A lysine in a loop of the target, a DUF5071 domain-containing protein, stood out at this site, because both chains of the starting antibody Fv converged on it. Every structure and binding effect described here was predicted by computer, not measured.

Target sequence: MDIRELIPKHKKDFESIEKLKTLDLEELKLILPELLEWLQDMNWPIAREIQTILLHFPEDLTPHIRRIFRTSDGEWKYWILYSLLTDLPKHILIDLKPDLERINNYPTEDEKSSDLKYIVEDLLQRLE

Starting Fv: VH: EVQLVQSGAEVKKPGESLKISCKGSGYNLLHYYIGWVRQMPGKGLEWMGIILILPSNIRYSPSFQGQVTISADKSITTAYLQWSSLKASDTAMYYCARLLGQYYLAYWGQGTLVTVSS VL: DIVMTQTPLSSPVTLGQPASISCRSSQSLQDDYGSTDLSWLQQRPGQPPRLLIYDVSKRFSGVPDRFSGSGAGTDFTLKISRVEAEDVGVYYCMQSLQYPWTFGGGTKVEIK

Backbone model:
């Protein structure tokens, strides 16, 4: 089975979602970047299902989350903060503390436009 | 159940400003798309635009771009529709609706009747 | 802009008989995600609209099974299998494939 065929093909691809639920972590690791693209807007029909799948394996998300933080897509960054980081265990969230501090202190234009500061301040406060 | 509550009916004169509101009853609209729809007396429905309050994202129908302002106050999770200078032709019922996903106008407010006459 | 054309303009129906409303779009409503962005709204007299059918054929929560939607491409139909007194009102199709979102002109269902 080619794992890349299970990457959702559209915003309403629940068939792929059901197949993704049958995969173990080692299989899912191969497509984490592609799955994270489906969290660009939590109003997308399949986004909540993808969020749930990803949060079963929180330890493997941080390198991919950092990569998203280096893009210029402030809306995607907001949804990642909201949907994933608010639900990460503290021992994993602390690995992202330098990234949260950078956004808080030195936000890029897309991060200002998407108003990330409120949610980033809340996340940093939880780590204190 | 999901309910949207809109501000009350308005009677205005041409040239006056107006701001009407839309708020979730007992729940927070912050992360949902909210659409605005006009219905002129005895006429059909017209899509005016949508807003996502946070992260902020606003889209207008070209017919309404520059004619109204769609906005929000995220501290009280309230969406607004605003005119700087009303015309008699703005007389209509105005609805807000929360989207199902980002495609379908699923949960409707009760409407705000705006009457503009001299 | 996508033009949505509804027929008939008015549909007087005997209680318990079926009603059928047609909606035609000026271009295909299939989105780039493989689904079709067509919905149906009902507006009872003096009330706000309510969603009946989304995604062509899916009934929204609380909508009786006498309402059904069908169609593909540019041609869509809303059917009421047995019209009841509470079904009086105006029915609108709507496309949300592309901005601006547009509605059909409406079909008035009334009891004769």
């Amino acid at each position: 089975m080619d794992i890349r065929e299970l990457i959702p093909k559209h915003k309403k691809d629940f068939e792929s979602i059901e197949k993704l639920k049958t995969l173990d972590l080692e299989e899912l690791k191969l497509i984490l970047p592609e799955l994270l693209e489906w969290l660009q807007d939590m109003n997308w029909p399949i986004a909540r299902e993808i969020q749930t799948i990803l949060l079963h394996f929180p330890e493997d998300l941080t390198p991919h989350i950092r990569r998203i933080f280096r893009t210029s897509d402030g809306e995607w960054k907001y949804w990642i903060l909201y949907s994933l980081l608010t639900d990460l265990p503290k021992h994993i969230l602390i690995d992202l503390k330098p990234d949260l501090e950078r956004i808080n202190n030195y936000p890029t234009e897309d991060e200002k436009s998407s108003d990330l500061k409120y949610i980033v301040e809340d996340l940093l406060q939880r780590l204190e | 159940e999901v309910q949207l509550v809109q501000s009350g009916a308005e009677v205005k004169k041409p040239g006056e400003s107006l701001k009407i509101s839309c708020k979730g009853s007992g729940y927070n609209l912050l992360h949902y798309y909210i659409g605005w729809v006009r219905q002129m007396p005895g006429k059909g429905l017209e899509w005016m635009g949508i807003i996502l309050i946070l992260p902020s994202n606003i889209r207008y129908s070209p017919s309404f771009q520059g004619q109204v302002t769609i906005s929000a106050d995220k501290s009280i999770t309230t969406a607004y529709l605003q005119w700087s200078s009303l015309k008699a032709s703005d007389t209509a019922m105005y609805y807000c609706a929360r989207l199902l996903g980002q495609y379908y106008l699923a949960y409707w407010g009760q409407g705000t009747l705006v009457t503009v006459s001299s | 802009d996508i033009v949505m054309t509804q027929t008939p303009l008015s549909s007087p129906v005997t209680l318990g008989q079926p009603a059928s409303i047609s909606c035609r779009s000026s271009q295909s409503l299939q989105d780039d995600y493989g689904s079709t962005d067509l919905s149906w709204l009902q507006q009872r007299p003096g009330q706000p609209p309510r969603l009946l059918i989304y995604d062509v054929s899916k009934r929204f929560s609380g909508v009786p099974d006498r309402f059904s939607g069908s169609g593909a491409g540019t041609d869509f139909t809303l059917k009421i299998s047995r019209v009841e007194a509470e079904d009086v009102g105006v029915y609108y199709c709507m496309q949300s494939l592309q901005y601006p979102w547009t509605f059909g002109g409406g079909t008035k269902v009334e009891i004769k």

Numbering runs sequentially along each chain, not by an antibody scheme. The lysine, target Lys12, formed salt bridges with light Asp37 and Asp55 and hydrogen bonds with light Ser35 and heavy Tyr104. The heavy chain also covered a target loop bearing Asp41, Asn43 and Trp44, and a helical surface bearing Glu75, Tyr78, Trp79 and Tyr82. Each variant was compared with its parent, the best design up to that point.

## Variant 1: heavy P55A

With heavy P55A, predicted binding was far weaker. The CDR-H2 proline had nestled against target Glu75, Tyr78, Trp79 and Ser114, whereas the alanine variant could not be placed reliably. The ring probably supplied both nonpolar surface and loop rigidity, and it was retained.

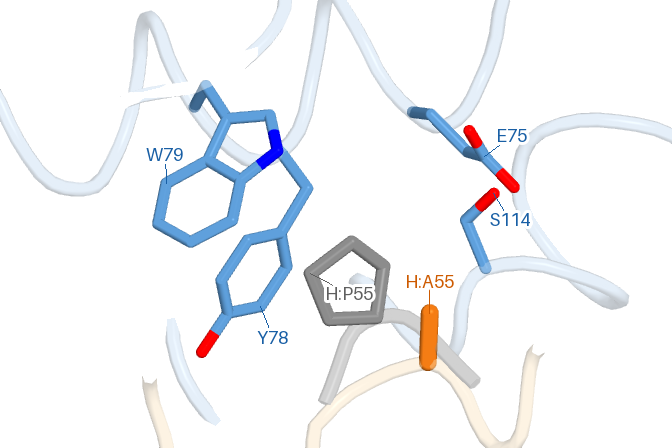
Heavy P55A is overlaid on the parent's pose, with the old side chain gray, the new one orange, and target Glu75, Tyr78, Trp79 and Ser114 blue. Only one of the repeated predictions is pictured each time, with dashes for its possible hydrogen bonds; the description keeps to bonds found in a majority of the models.

## Variant 2: heavy L52R

Heavy L52R was expected to enhance affinity greatly. In CDR-H2, leucine had only grazed target Asn43 and Trp79. Arginine formed salt bridges with target Asp41 and Glu75 and lay against Trp79, so its reach and positive charge apparently suited this acidic, aromatic patch. This variant became the parent.

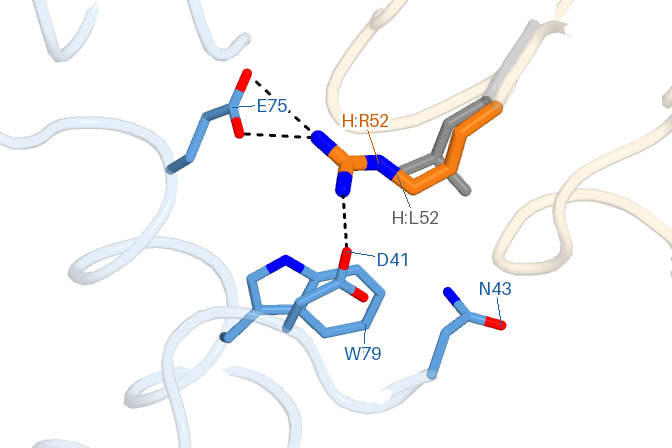
Heavy L52R is shown with target Asp41, Asn43, Glu75 and Trp79.

## Variant 3: heavy R52Y + light Y33L

The calculation strongly disfavored heavy R52Y + light Y33L, and no dependable complex emerged. A neutral tyrosine could not reproduce the arginine's salt bridges, while leucine removed the CDR-L1 ring that had rested on target His10. Either loss may have mattered, and neither mutation was kept.

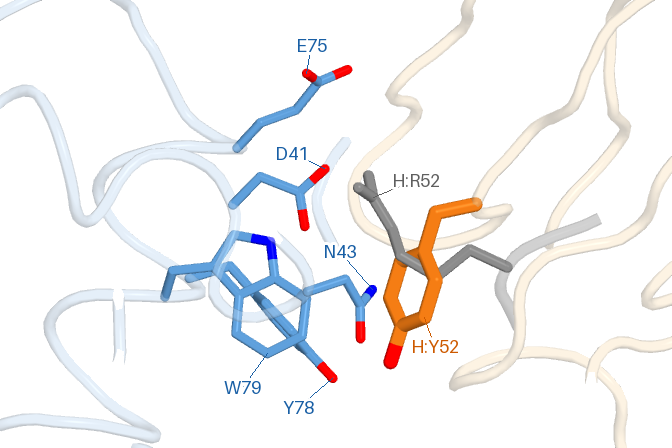
Heavy R52Y is shown with target Asp41, Asn43, Glu75, Tyr78 and Trp79.

## Variant 4: heavy Y103D + light S35N

Heavy Y103D + light S35N gave a better predicted binder, and both mutations were carried forward. In CDR-H3, a tyrosine lying against target Lys12 and Pro45 gave way to an aspartate that formed a salt bridge with Lys12. Light Asn35 touched that lysine without the serine's hydrogen bond, and heavy Tyr104 also lost its bond to it. The charge pairing plausibly outweighed these losses, although neither mutation was tested alone.

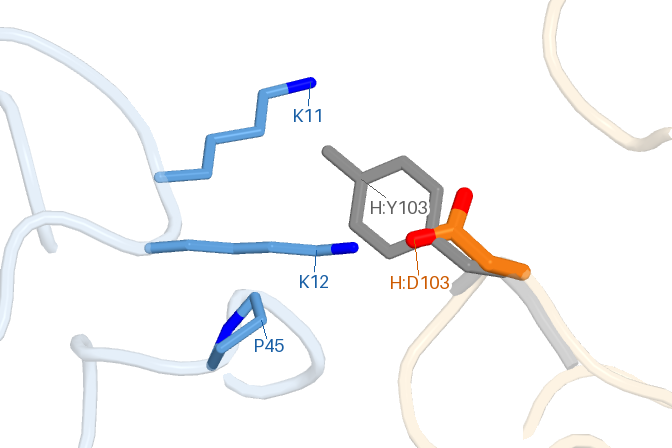
Heavy Y103D appears beside target Lys11, Lys12 and Pro45.

## Variant 5: heavy Y104N

Heavy Y104N left predicted binding essentially unchanged, so the parent stood. This CDR-H3 tyrosine had by then only brushed target Lys12, and asparagine found no lasting contact. Elsewhere, heavy His31 gained a hydrogen bond to target Tyr82, with no evident net benefit.

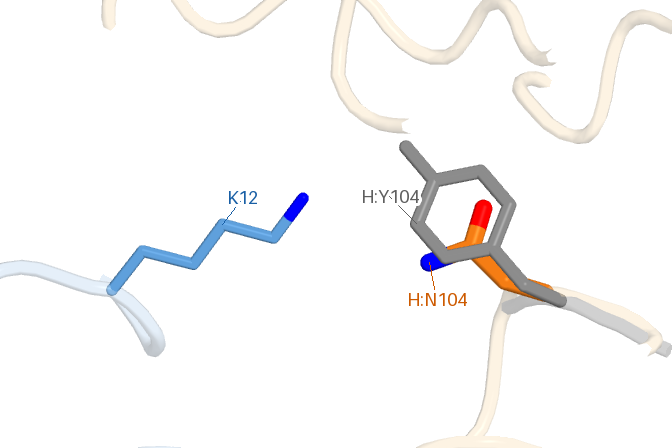
Heavy Y104N appears beside target Lys12.

## Variant 6: heavy P55T

Heavy P55T was far inferior by the score and was dropped. Without the proline against target Glu75, Tyr78, Trp79 and Ser114, the binding geometry again became uncertain. Threonine offered more bulk than alanine, suggesting that the proline's shape or backbone restraint mattered beyond size.

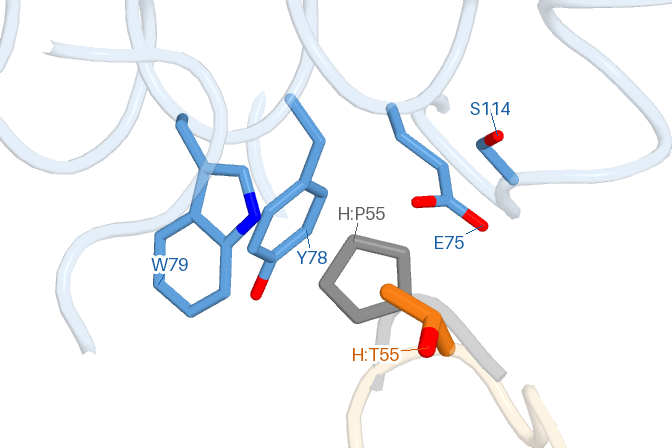
Heavy P55T is overlaid on the parent's pose near target Glu75, Tyr78, Trp79 and Ser114.

## Variant 7: heavy Q102T

Predicted binding was stronger with heavy Q102T, which joined the parent. The CDR-H3 glutamine had hydrogen-bonded to target Trp44, whereas threonine bonded to target Lys11 and sat against Asn43. Heavy Asp103 also gained a salt bridge to Lys11, perhaps because its shorter neighbor let the loop settle toward that lysine.

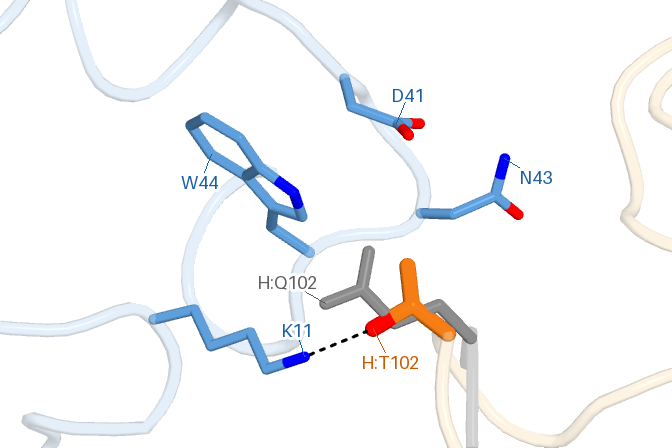
Heavy Q102T is shown with target Lys11, Asp41, Asn43 and Trp44.

## Variant 8: heavy T102W

Heavy T102W made a poorer predicted binder. Tryptophan spread across target Lys11, Asn43, Trp44 and Pro45, but Lys11 lost both the threonine's hydrogen bond and its salt bridge with heavy Asp103. Broader packing seemingly could not replace those polar interactions, and threonine stayed.

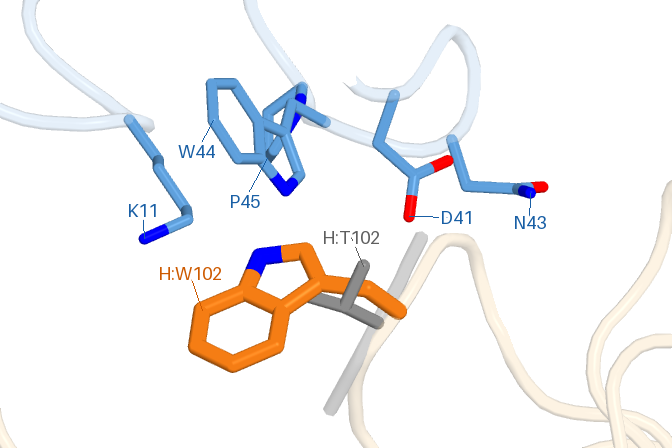
Heavy T102W is shown with target Lys11, Asp41, Asn43, Trp44 and Pro45.

## Variant 9: heavy Y32S

Heavy Y32S was expected to reduce affinity and was not adopted. Tyrosine and serine alike only skimmed target Asn43, so the contacts did not explain the result. The ring may have supported the shape of CDR-H1.

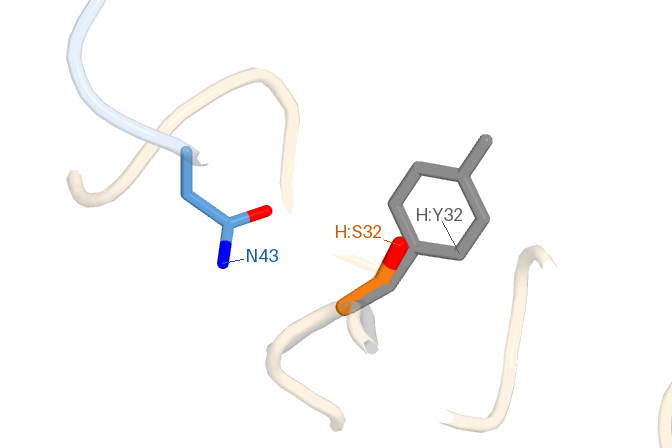
Heavy Y32S appears beside target Asn43.

## Variant 10: heavy L54T + D103W

Predicted binding was much weaker for heavy L54T + D103W, which yielded no trustworthy arrangement and was discarded. Leucine had leaned on target Tyr78, and aspartate had paired with target Lys11 and Lys12. Reduced nonpolar contact, lost charge or tryptophan's bulk could each have contributed.

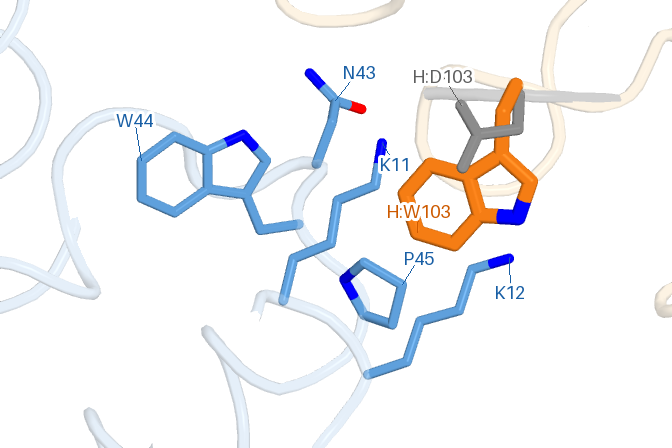
Heavy D103W is overlaid on the parent's pose near target Lys11, Lys12, Asn43, Trp44 and Pro45.

## Variant 11: heavy H31F + light Y33F

Heavy H31F + light Y33F was heavily disfavored by the calculation and set aside. The CDR-H1 histidine had hydrogen-bonded to target Tyr78 amid the helix's aromatic rings, and the light tyrosine to the backbone of target Lys9. Phenylalanine side chains lack the polar groups for such bonds, which may explain why no clear binding mode emerged, though the two effects could not be separated.

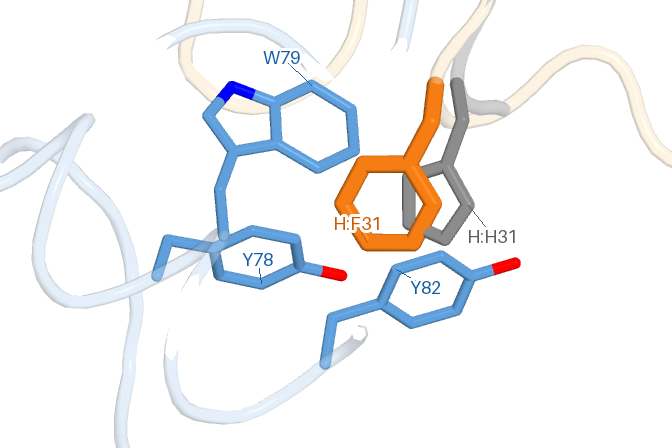
Heavy H31F is overlaid on the parent's pose near target Tyr78, Trp79 and Tyr82.

## Variant 12: heavy N57P

By the score, heavy N57P was inferior, and asparagine remained. Proline pressed against target Glu75, which asparagine had scarcely reached, so lost contact was no explanation. Its constrained backbone may have fitted this part of CDR-H2 poorly.

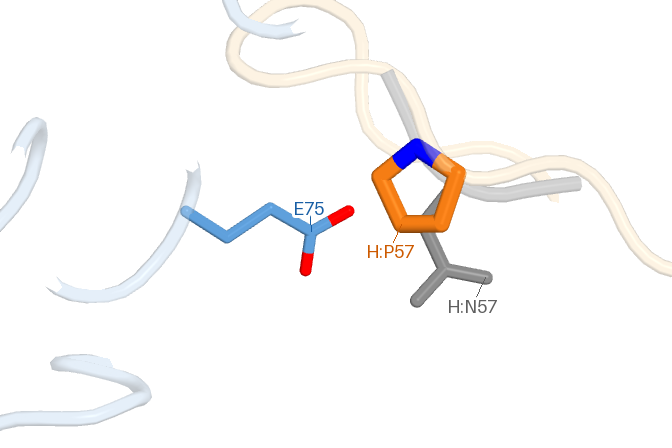
Heavy N57P appears beside target Glu75.

## Variant 13: heavy Y33N + R52N

Heavy Y33N + R52N produced a far poorer predicted binder, with no settled position on the target, and was rejected. Tyrosine had hydrogen-bonded to target Asp41 and touched Asn43, while arginine had bridged Asp41 and Glu75. Short, neutral asparagines probably lacked the reach and charge to serve this acidic patch.

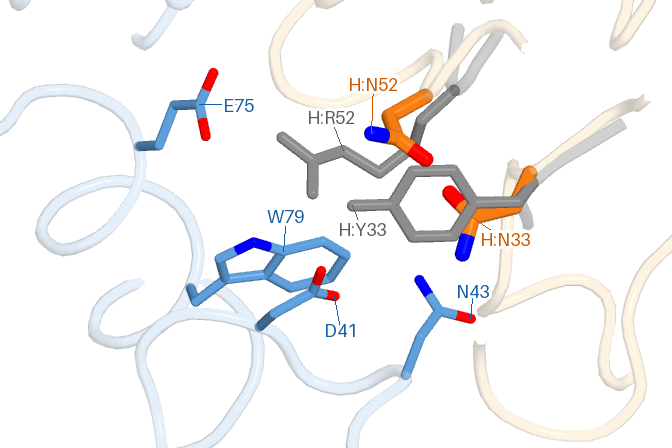
Heavy Y33N + R52N is overlaid on the parent's pose near target Asp41, Asn43, Glu75 and Trp79.

## Variant 14: heavy H31V + T102Q

Heavy H31V + T102Q was expected to reduce affinity sharply and was not kept. Valine preserved the backbone hydrogen bond to target Asn43 and the packing against the aromatic helix, but lost the bond to Tyr78. Glutamine bonded to target Asp41 and Trp44 instead of Lys11. Heavy Asp103 also lost its bridge to Lys11, and light Tyr33 let go of target Lys9. Glutamine had already ranked below threonine here, so it likely accounted for part of the decline.

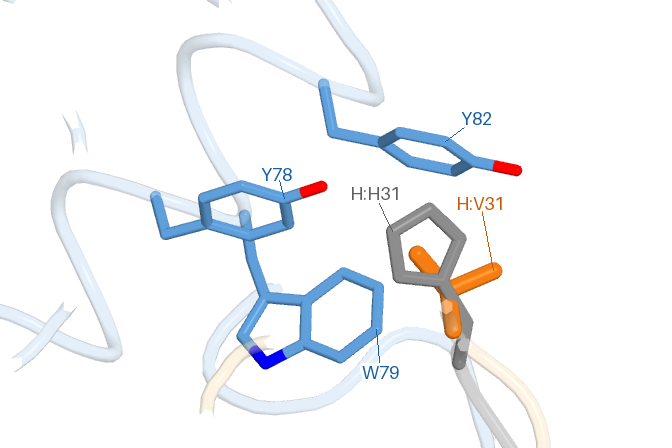
Heavy H31V is shown with target Tyr78, Trp79 and Tyr82.

## Variant 15: heavy P55N + light N35D

With heavy P55N + light N35D, predicted binding was far weaker, and the parent was retained. Proline had fitted against target Glu75, Tyr78 and Trp79, while light Asn35 had bonded to target His10 and touched Lys12. The variant's placement was uncertain, as after the other proline replacements, so that loss may have sufficed. The aspartate's own effect remained unknown.

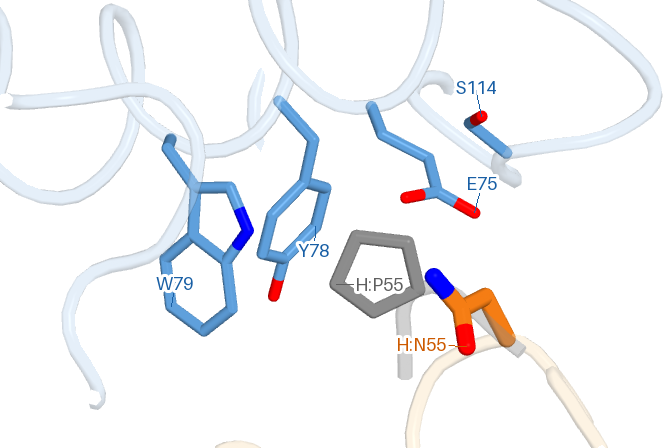
Heavy P55N is overlaid on the parent's pose near target Glu75, Tyr78, Trp79 and Ser114.

## Variant 16: heavy Y33E + L54F

Heavy Y33E + L54F was far inferior by the score, gave no reliable complex and was dropped. Glutamate replaced a hydrogen-bond partner of target Asp41 with a potentially repulsive charge, and phenylalanine may have crowded target Tyr78 where leucine had fitted. Their separate contributions were unresolved.

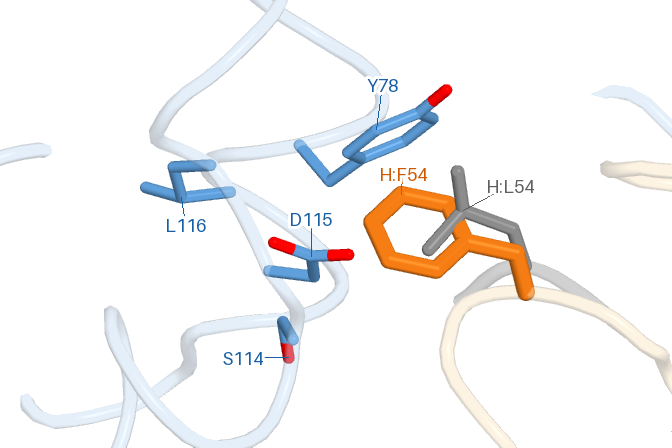
Heavy L54F is overlaid on the parent's pose near target Tyr78, Ser114, Asp115 and Leu116.

## The resulting design

The best design overall was variant 7, carrying heavy L52R + Q102T + Y103D and light S35N. Its predicted binding was far stronger than that of the starting Fv, and its interface was modelled with confidence.

Final Fv: VH: EVQLVQSGAEVKKPGESLKISCKGSGYNLLHYYIGWVRQMPGKGLEWMGIIRILPSNIRYSPSFQGQVTISADKSITTAYLQWSSLKASDTAMYYCARLLGTDYLAYWGQGTLVTVSS VL: DIVMTQTPLSSPVTLGQPASISCRSSQSLQDDYGNTDLSWLQQRPGQPPRLLIYDVSKRFSGVPDRFSGSGAGTDFTLKISRVEAEDVGVYYCMQSLQYPWTFGGGTKVEIK

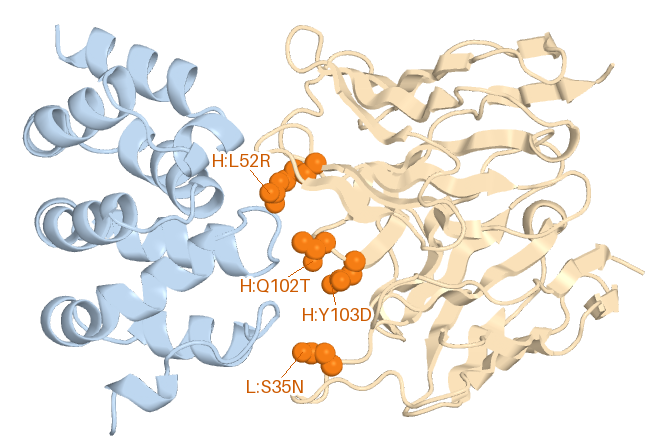
The whole final complex is shown with the target pale blue, the binder pale orange, and side chains differing from the start as orange spheres.

The predictions favored matching charge at two patches. Target Asp41 and Glu75 were best served by a long, positive arginine at heavy 52, with heavy Tyr33 also bonding to Asp41. Target Lys11 and Lys12 suited a small, polar threonine at heavy 102 and an acidic residue at heavy 103. Light Asp37 and Asp55 also paired with Lys12, and heavy framework Lys74 with target Asp115, but these were never varied.

Against the aromatic helix, the favored design kept a rigid proline at heavy 55, a hydrogen-bonding histidine at heavy 31 and a nonpolar leucine at heavy 54, while light Tyr33 and Asn35 offered hydrogen bonds to target Lys9 and His10. The calculations argued against replacing heavy Pro55, trading polar contacts for bulk at heavy 102, shrinking heavy Tyr32 to serine or putting proline at heavy 57. Removing the charges at heavy 52 and 103, or the hydrogen-bonding groups of heavy His31 and either Tyr33, also looked unfavorable, though much of that evidence came from paired mutations.